# Editing a three-helix minibinder against Salmonella lysozyme

A phenylalanine, set among isoleucines and a leucine and flanked by charged side chains, marks the binding site on lysozyme from Salmonella enterica. The binder is a 64-residue protein of three helices.

Target sequence: MNCSQGESSRKAASNELCLSPPPEMLISREEQGEVSLNSIYSTKPINIQYKHTIGRNMLLKNELTTFRLNGRYTRTQCVKIQPPRKMQPTHRCLELMRAYETLSLHPYDDQTKKTITKYCQGATIGYGHLIMDSNEFKIYKNGITKSTADSLFEHDLYRFIQAVKNNVIVDLTQNEFDALVILAFNTGVRGFTHSTVLSIINGNYTKDLRSAWYAFRYSQGREMKGLVNRRTSEMKVFFDGVYIKI

Starting binder sequence: MDKEIIEIAEFLLKELRKLKVKDKNIKRKIENLEKMLKEFPSEENAIWIFKAAFRYLIKLKEEQ

The two are predicted to dock like this:
């Protein structure tokens, strides 16, 4: 079973999408036609059978990618989609983002990279958290725990999470949402909200989505390997649901 | 096998076009997906197009 039928009984969960249970009517492909899904109960050349039950609780997953990797028939897996306004980044998303950042449990000057004992402009702690004034500095002066650093990072993500929630007008899978939060964090709120990536996802522009995403690999007119790696990691999250640091 | 998702996405877009779509913004977005698939027929792009088209199909069926 690739989809829980019990989910159709949940109140207000109508924005979930789930493909029907594993299709007993997988499409036979080899000699039968232009489109191939595995089908036990359908033959080409005359038809391609999809599950006829398309409901508001169906989840879409990368079933064809899974099929190809396995090299044989595979079950359709349900992937929940939701309005972005109802979503939050996953723990895996946060771990991946933190993996790209340097952690400091003590205040330091972002320009000199030296530990500091009094507030200065550019005072930083945790995963690049900017200390805004001397009152905040006093709170962190003697260091913080990793748990506190993690909480500061999550709080600092708020505006990027809101940028995704406020500007994406289509329902997303969790990994799609996570990837867009990472992109917004890495390119800035304005960079994200004015991006071709956002326009394509919202259905307002016709360009290759990967090319648009990959375009954020330049700094000062030069292609940067670090930016290429980040874009590649984000795209693996978005398209494949794979959370790895490149 | 690599071309199969492109053909599946094309099939889904054909089925979408058979529906009477009253919302002109949705109709335009479906047309954009068709154009995108013709201009950029890679497996990976077709996966996104299929997912986007399927979301529109579900939305339109709920409106019936």
């Amino acid at each position: 079973m690739n989809c829980s039928q019990g989910e159709s009984s949940r109140k207000a969960a109508s924005n979930e999408l789930c493909l029907s249970p594993p299709p007993e009517m997988l499409i036979s492909r080899e000699e039968q036609g232009e489109v191939s899904l595995n089908s036990i109960y359908s033959t080409k050349p005359i038809n391609i059978q999809y599950k006829h039950t398309i409901g508001r609780n169906m989840l879409l997953k990368n079933e064809l990618t899974t099929f190809r990797l396995n090299g044989r028939y595979t079950r359709t897996q349900c992937v929940k989609i939701q309005p972005p306004r109802k979503m939050q980044p996953t723990h895996r998303c946060l771990e991946l983002m933190r993996a790209y950042e340097t952690l400091s449990l003590h205040p330091y000057d972002d320009q000199t990279k030296k530990t500091i004992t009094k507030y200065c402009q550019g005072a930083t702690i945790g995963y690049g958290h900017l200390i805004m004034d001397s009152n905040e500095f006093k709170i962190y002066k003697n260091g913080i725990t990793k748990s506190t650093a993690d909480s500061l990072f999550e709080h600092d993500l708020y505006r990027f999470i809101q940028a995704v929630k406020n500007n994406v007008i289509v329902d997303l899978t969790q990994n799609e949402f996570d990837a867009l939060v990472i992109l917004a964090f890495n390119t800035g709120v304005r960079g994200f909200t004015h991006s071709t990536v956002l326009s394509i996802i919202n259905g307002n522009y016709t360009k290759d989505l990967r090319s648009a995403w990959y375009a954020f690999r330049y700094s000062q007119g030069r292609e940067m390997k670090g930016l290429v790696n980040r874009r590649t990691s984000e795209m693996k999250v978005f398209f494949d649901g794979v959370y790895i640091k490149i | 096998m690599d071309k199969e998702i492109i053909e599946i996405a094309e099939f889904l877009l054909k089925e979408l076009r058979k529906l009477k779509v009253k919302d002109k913004n949705i109709k335009r977005k479906i047309e954009n997906l068709e154009k995108m698939l013709k201009e950029f027929p890679s497996e990976e792009n077709a996966i996104w197009i299929f997912k986007a088209a399927f979301r529109y199909l579900i939305k339109l069926k709920e409106e019936q």

That phenylalanine is the target's Phe238. All structures and binding changes described here are computed predictions, not measurements. Edited residues always belong to the binder, and the residues they contact belong to the target.

## 1. Positions 5, 7 and 45

The first candidate changes isoleucine 5 to threonine, glutamate 7 to arginine and asparagine 45 to phenylalanine. Ile5 and Glu7, in helix 1, have no stable partners, while Asn45, in helix 3, grazes Asp208, Leu209 and Arg210.

Set against the starting design, its predicted binding is far inferior. No reliable pose emerges. A phenyl ring may suit this charged rim poorly, but no edit is isolated.

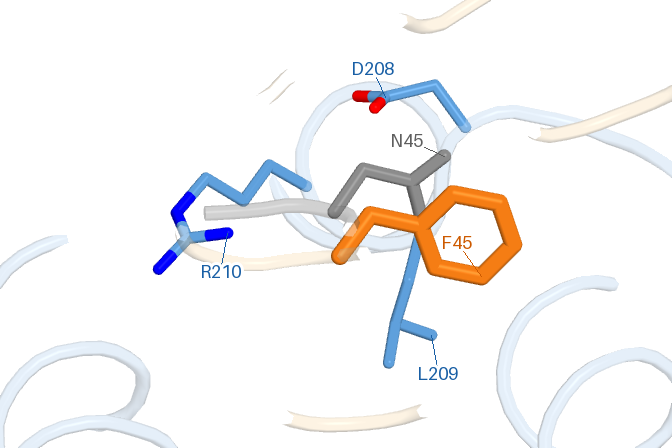
Asparagine 45 to phenylalanine, overlaid on the earlier pose near target Asp208, Leu209 and Arg210, with the old side chain gray, the new one orange and target residues blue. The close-ups each come from a single predicted structure, whose polar contacts are dashed; some don't hold up in repeat predictions, and the text doesn't count them.

## 2. Positions 7 and 32

This candidate changes glutamate 7 to leucine and asparagine 32 to tryptophan. Glu7 has no regular partner; Asn32, in helix 2, hydrogen-bonds to the Gly203 backbone and rests against Thr206.

The change badly hurts predicted binding, leaving the binder's placement uncertain. Tryptophan may be too bulky to approach this target loop as asparagine does.

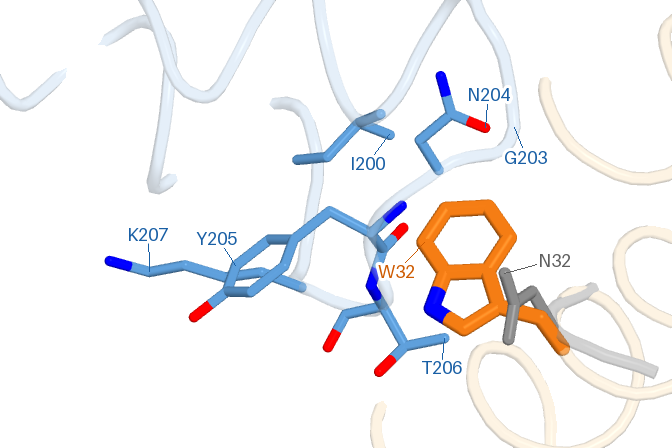
Asparagine 32 to tryptophan, overlaid on the earlier pose near target Gly203 and Thr206.

## 3. Positions 36 and 55

Here the edits are methionine 36 to tyrosine and arginine 55 to histidine. Met36 lies against Ile200 and Thr206. Arg55 touches Ile81, hydrogen-bonds to the Asp171 backbone and forms a salt bridge with Glu176.

The target is expected to find this a much looser partner, and no convincing complex forms. Histidine probably lacks the reach and charge to replace arginine, and tyrosine may fit less readily than flexible methionine.

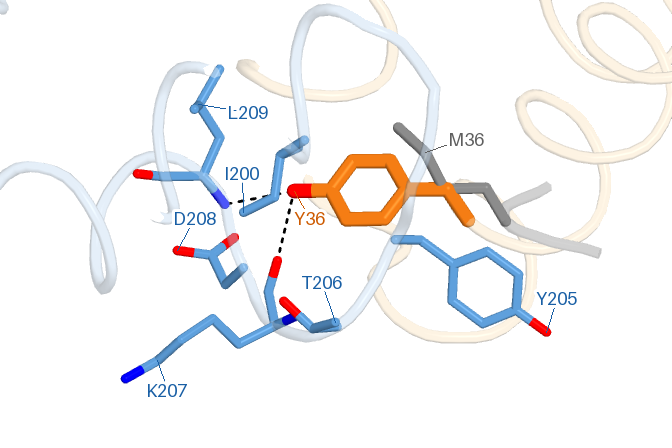
Methionine 36 to tyrosine, near target Ile200 and Thr206.

## 4. Positions 1, 7 and 45

The candidate changes methionine 1 to arginine, glutamate 7 to leucine and asparagine 45 to histidine. Only Asn45 touches the target, lightly, at Asp208 through Arg210.

It is classed as strongly reducing predicted affinity, with no dependable pose. Such sparse original contacts do not explain the loss.

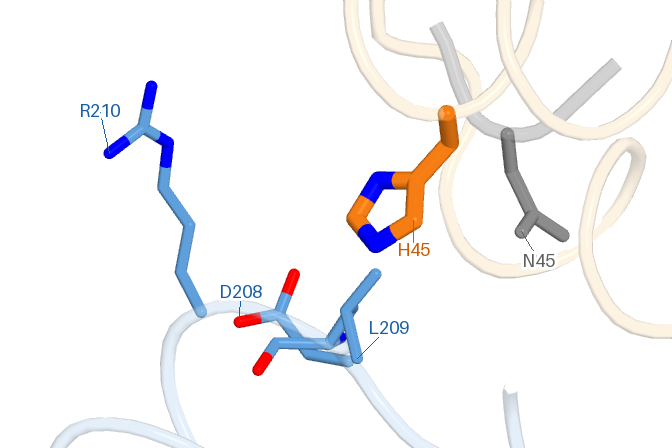
Asparagine 45 to histidine, near target Asp208, Leu209 and Arg210.

## 5. Positions 29, 32 and 43

The edits are lysine 29 to asparagine, asparagine 32 to serine and glutamate 43 to tryptophan. Lys29 touches Gly203 and hydrogen-bonds to the Asn202 backbone, next to Asn32's bond with Gly203. Glu43 has no lasting contact.

Modelled binding suffers severely, and the pose is unresolved. Both shortened side chains may fall short of the loop's backbone.

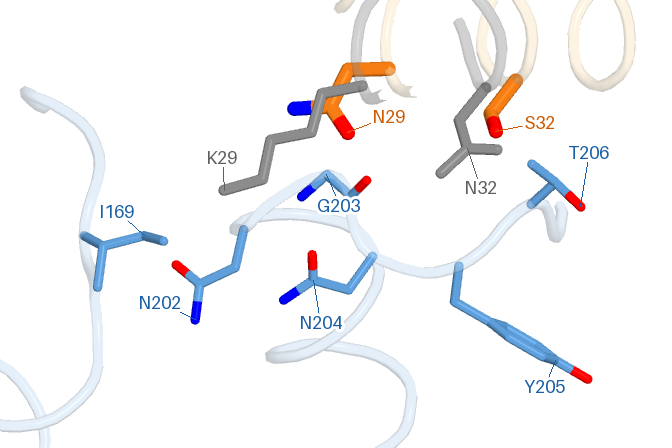
Lysine 29 to asparagine and asparagine 32 to serine, overlaid on the earlier pose near target Asn202, Gly203 and Thr206.

## 6. Positions 44 and 51

This candidate changes glutamate 44 to glutamine and lysine 51 to tyrosine. These helix 3 residues form salt bridges with Arg210 and Glu176, respectively.

Beside the best design so far, still the starting one, its computed binding is much poorer. It finds no trustworthy placement, plausibly because both edits remove a charge that complements the target.

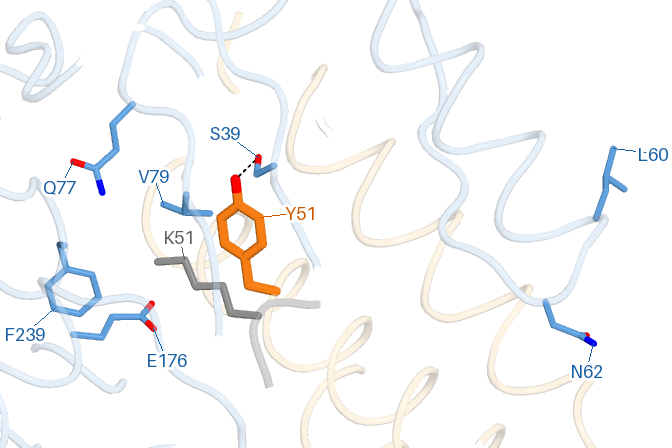
Lysine 51 to tyrosine, near target Glu176 and Phe239.

## 7. Positions 7, 44 and 45

The edits are glutamate 7 to glutamine, glutamate 44 to aspartate and asparagine 45 to serine. Glu7 is unengaged, Glu44 pairs with Arg210, and Asn45 brushes Asp208 through Arg210.

The change is about neutral for predicted binding and is not kept. In a shifted pose, Asp44 retains the salt bridge, Ser45 hydrogen-bonds to Asp208 and Gln7 stays free. A shorter acid and a small polar neighbor appear tolerable here.

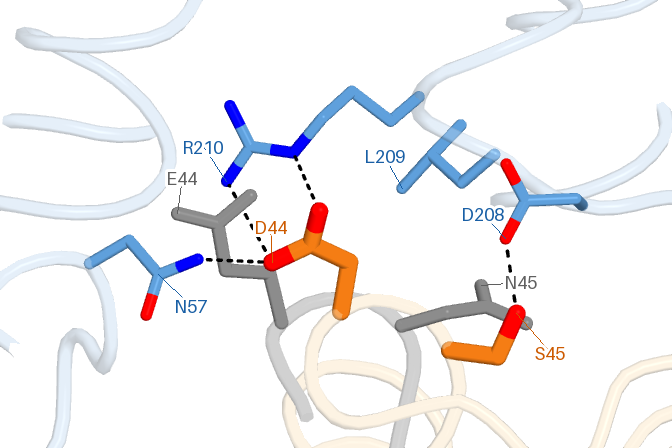
Glutamate 44 to aspartate and asparagine 45 to serine, near target Asp208 and Arg210.

## 8. Position 48

The sole edit is tryptophan 48 to phenylalanine. Trp48, in helix 3, sits against the hydrophobic patch of Ile201, Leu209 and Phe238.

The target is predicted to find this a tighter partner, so the edit is carried forward. Phe48 keeps those contacts and adds Ile200, while the pose shifts and binder Arg28 gains a hydrogen bond to Asn204. The smaller ring probably settles more snugly into the patch.

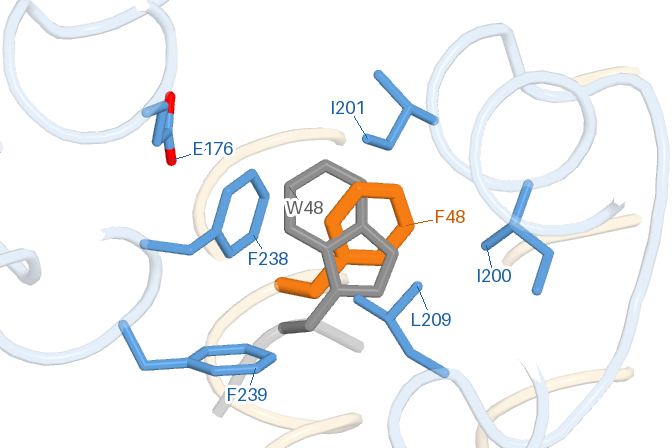
Tryptophan 48 to phenylalanine, near target Ile200, Ile201, Leu209 and Phe238.

## 9. Positions 44 and 58

The candidate changes glutamate 44 to glutamine and isoleucine 58 to glutamate. Glu44 now touches Phe239 besides pairing with Arg210, and Ile58 skims Asn62.

Its predicted affinity is sharply reduced, and no credible pose remains. Both candidates with Gln44 fare badly, whereas Asp44 is tolerated, which suggests that the negative charge matters, although glutamine is never tested alone.

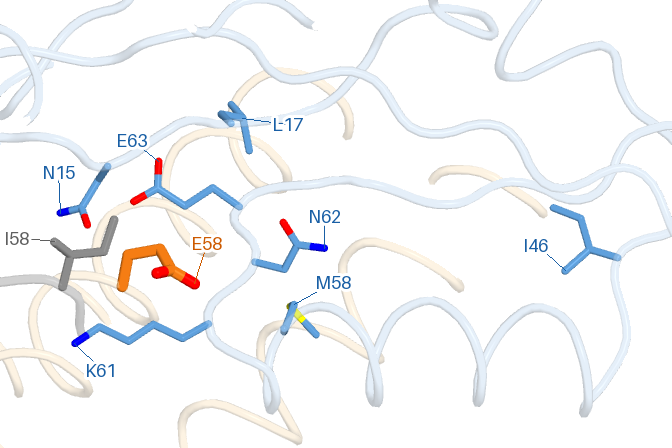
Isoleucine 58 to glutamate, near target Asn15, Met58 and Asn62.

## 10. Positions 4 and 35

The edits are glutamate 4 to alanine and lysine 35 to glutamate. Glu4 lightly contacts Tyr50, His52 and Ile54; Lys35 leans on Thr206.

Computed binding deteriorates greatly, with no well-defined complex. The charge reversal might bring repulsion from the target's Asp208, but the contacts do not establish a cause.

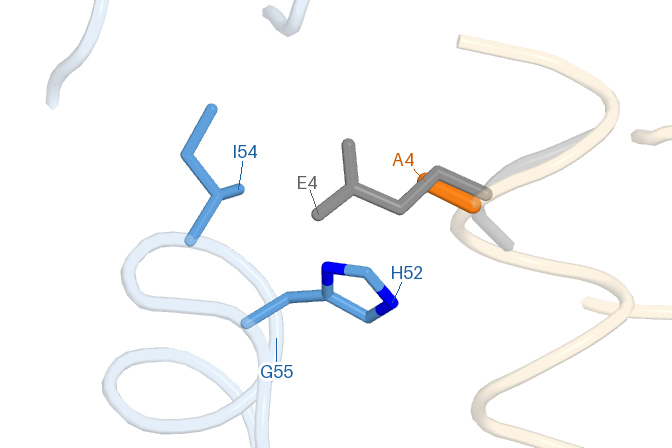
Glutamate 4 to alanine, overlaid on the earlier pose near target His52, Ile54 and Gly55.

## 11. Positions 36, 48 and 58

This candidate changes methionine 36 to phenylalanine, phenylalanine 48 to leucine and isoleucine 58 to methionine. Met36 touches Ile200 and Thr206, Phe48 occupies the hydrophobic patch, and Ile58 grazes Asn62.

Against the best design so far, its predicted binding is far weaker and its pose uncertain. All three replacements are hydrophobic, so shape may matter: leucine could underfill the patch, or a ring at 36 could crowd it.

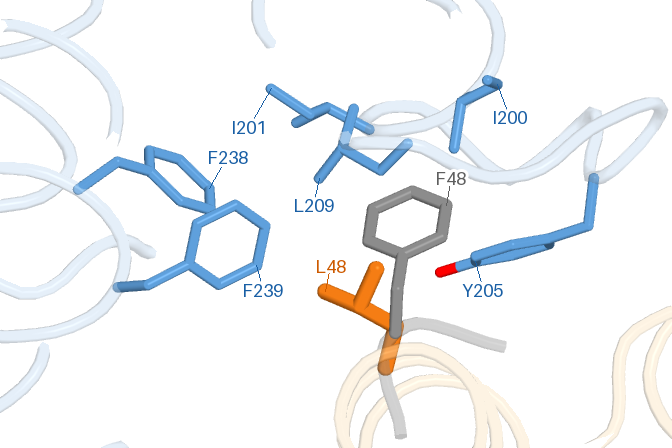
Phenylalanine 48 to leucine, near target Ile200, Ile201, Leu209 and Phe238.

## 12. Position 29

The only edit is lysine 29 to arginine. Lys29 bonds to the Asn202 backbone and touches Gly203.

The change hurts modelled binding. Arg29 instead touches Val170 and Ile201 and bonds to the Ile200 backbone. As the pose shifts, binder Arg28 takes over Lys29's contacts, but binder Asn32 loses its Gly203 bond, and both it and Met36 leave Thr206. The larger head group seems to displace helix 2 despite preserving the charge.

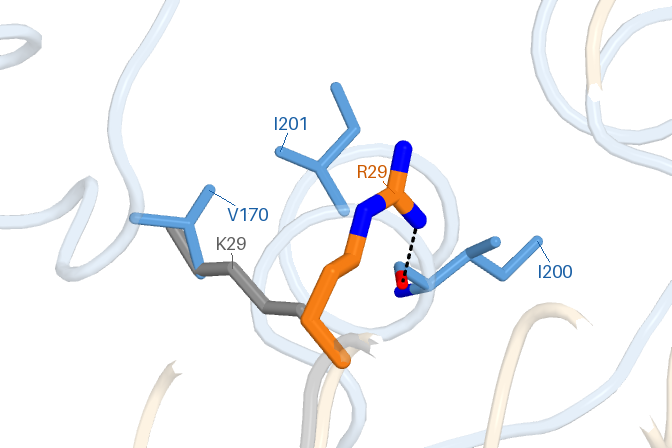
Lysine 29 to arginine, with the old binder overlaid on the new pose, near target Val170, Ile200 and Ile201.

## 13. Positions 2, 51 and 62

The edits are aspartate 2 to glutamate, lysine 51 to glutamate and glutamate 62 to lysine. Only Lys51 is engaged, touching Leu64 and pairing with Glu176.

The target is expected to hold this candidate far more loosely, and no reliable arrangement appears. Repulsion between the new Glu51 and the target's Glu176 is a likely contributor.

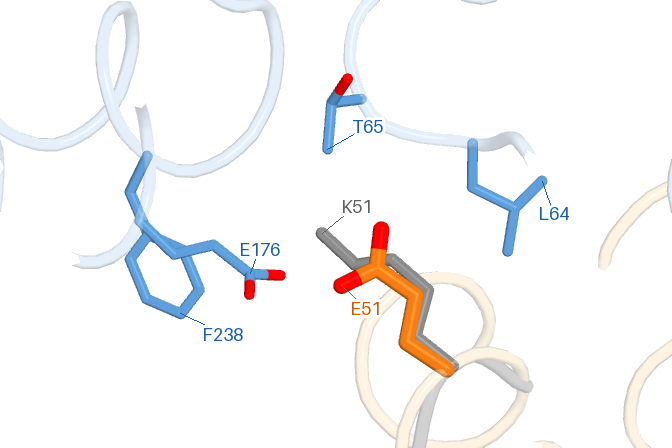
Lysine 51 to glutamate, overlaid on the earlier pose near target Leu64, Glu176 and Phe238.

## 14. Positions 50 and 51

The candidate changes phenylalanine 50 to lysine and lysine 51 to arginine. Phe50 rests on Met58, and Lys51 contacts Leu64 and Glu176.

The pair is classed as enhancing predicted affinity, and both edits are kept. Arg51 preserves the salt bridge and hydrogen-bonds to the backbones of Phe238 and Phe239, while Lys50 only brushes Thr76 and Gln77. The pose shifts: helix 1 leaves the target's Tyr50 for Phe67 and Thr74. Arginine's additional hydrogen-bond donors may help, though either edit could drive the gain.

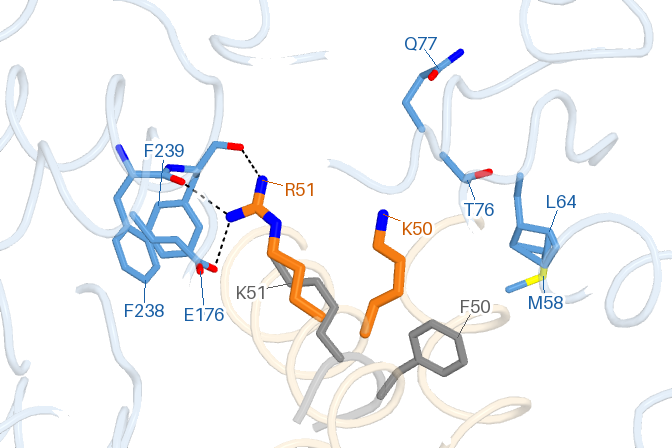
Lysine 51 to arginine and phenylalanine 50 to lysine, near target Met58, Thr76, Gln77, Glu176, Phe238 and Phe239.

## 15. Positions 29 and 40

The edits are lysine 29 to phenylalanine and phenylalanine 40 to histidine. Lys29 holds Asn202 and Gly203, while Phe40, in a binder loop, lies against Lys207 and Asp208.

Predicted binding suffers. His40 keeps the same partners, but Phe29, whose side chain cannot hydrogen-bond, moves to Val170. Binder Asn32 and Arg55 lose their bonds to the target backbone, and Phe48 leaves Ile200. The edit at 29 is the likelier cause.

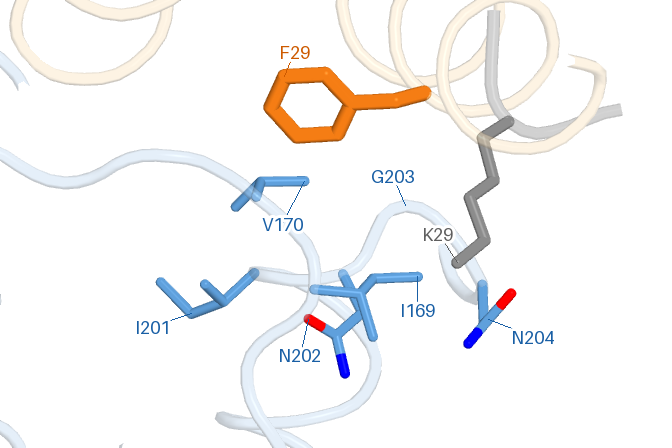
Lysine 29 to phenylalanine, near target Val170, Asn202 and Gly203.

## 16. Positions 19, 52 and 58

This candidate changes leucine 19 to lysine, alanine 52 to methionine and isoleucine 58 to valine. None of these residues has a persistent target contact in the best design so far.

Set against that design, its predicted binding is superior, and all three edits are retained. Met52 reaches Val170, Val58 grazes Asn15 and Lys19 remains free. In the shifted pose, binder Phe48 adds Phe239 and Lys29 bonds to Asn204, although Arg51 loses its Glu176 salt bridge and Phe238 bond. Methionine plausibly extends the hydrophobic contact, but its contribution is not isolated.

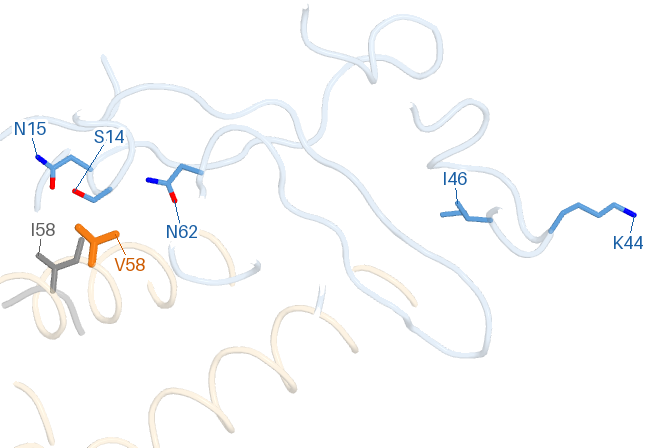
Isoleucine 58 to valine, near target Ser14, Asn15 and Asn62.

## 17. Positions 29, 48 and 52

The edits are lysine 29 to tyrosine, phenylalanine 48 to leucine and methionine 52 to asparagine. Lys29 engages Asn202 through Asn204, Phe48 covers the hydrophobic patch, and Met52 touches Val170.

The change greatly harms computed binding, leaving no convincing pose. It probably weakens the loop hydrogen bonds and the hydrophobic center together.

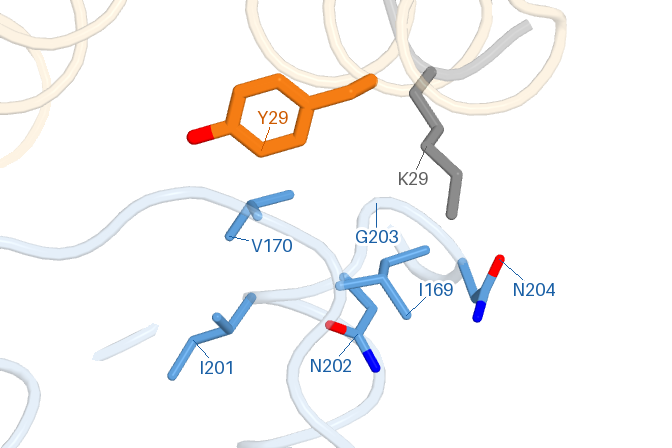
Lysine 29 to tyrosine, near target Val170, Asn202, Gly203 and Asn204.

## What the target wants from a binder

Candidate 16 is the best overall, with a confidently modelled interface and far better predicted binding than the start. It carries Lys19, Phe48, Lys50, Arg51, Met52 and Val58.

Final binder sequence: MDKEIIEIAEFLLKELRKKKVKDKNIKRKIENLEKMLKEFPSEENAIFIKRMAFRYLVKLKEEQ

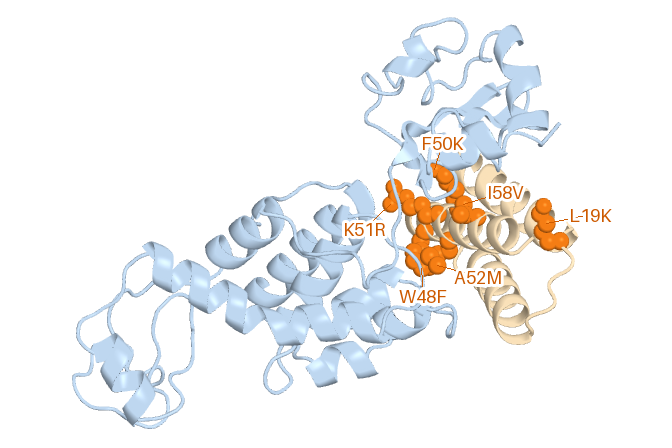
The final complex, with the target pale blue, the binder pale orange and side chains that differ from the start as orange spheres.

The predictions favor a hydrophobic center on helix 3. Phenylalanine at 48, the only gain traced to a single edit, meets the target's Ile200, Ile201, Leu209, Phe238 and Phe239, with methionine at 52 reaching Val170. Around it, they favor an acid at 44 for Arg210, arginine at 55 for Glu176 and the Asp171 backbone, arginine at 51 against Phe239, and a small polar residue at 45 for Asp208.

On helix 2, the favored residues are lysine at 29 and asparagine at 32, bonding to the target's Asn202 to Asn204 loop, and methionine at 36 against Ile200 and Thr206. On helix 1, binder Ile8 and Phe11 cover the target's Phe67, though neither is edited.

The predictions argue against replacing Lys29, even with arginine. They also disfavor losing the charge at 44, 51 or 55, rings at 32, 36 or 45, and leucine at 48, although these warnings all rest on candidates with several edits.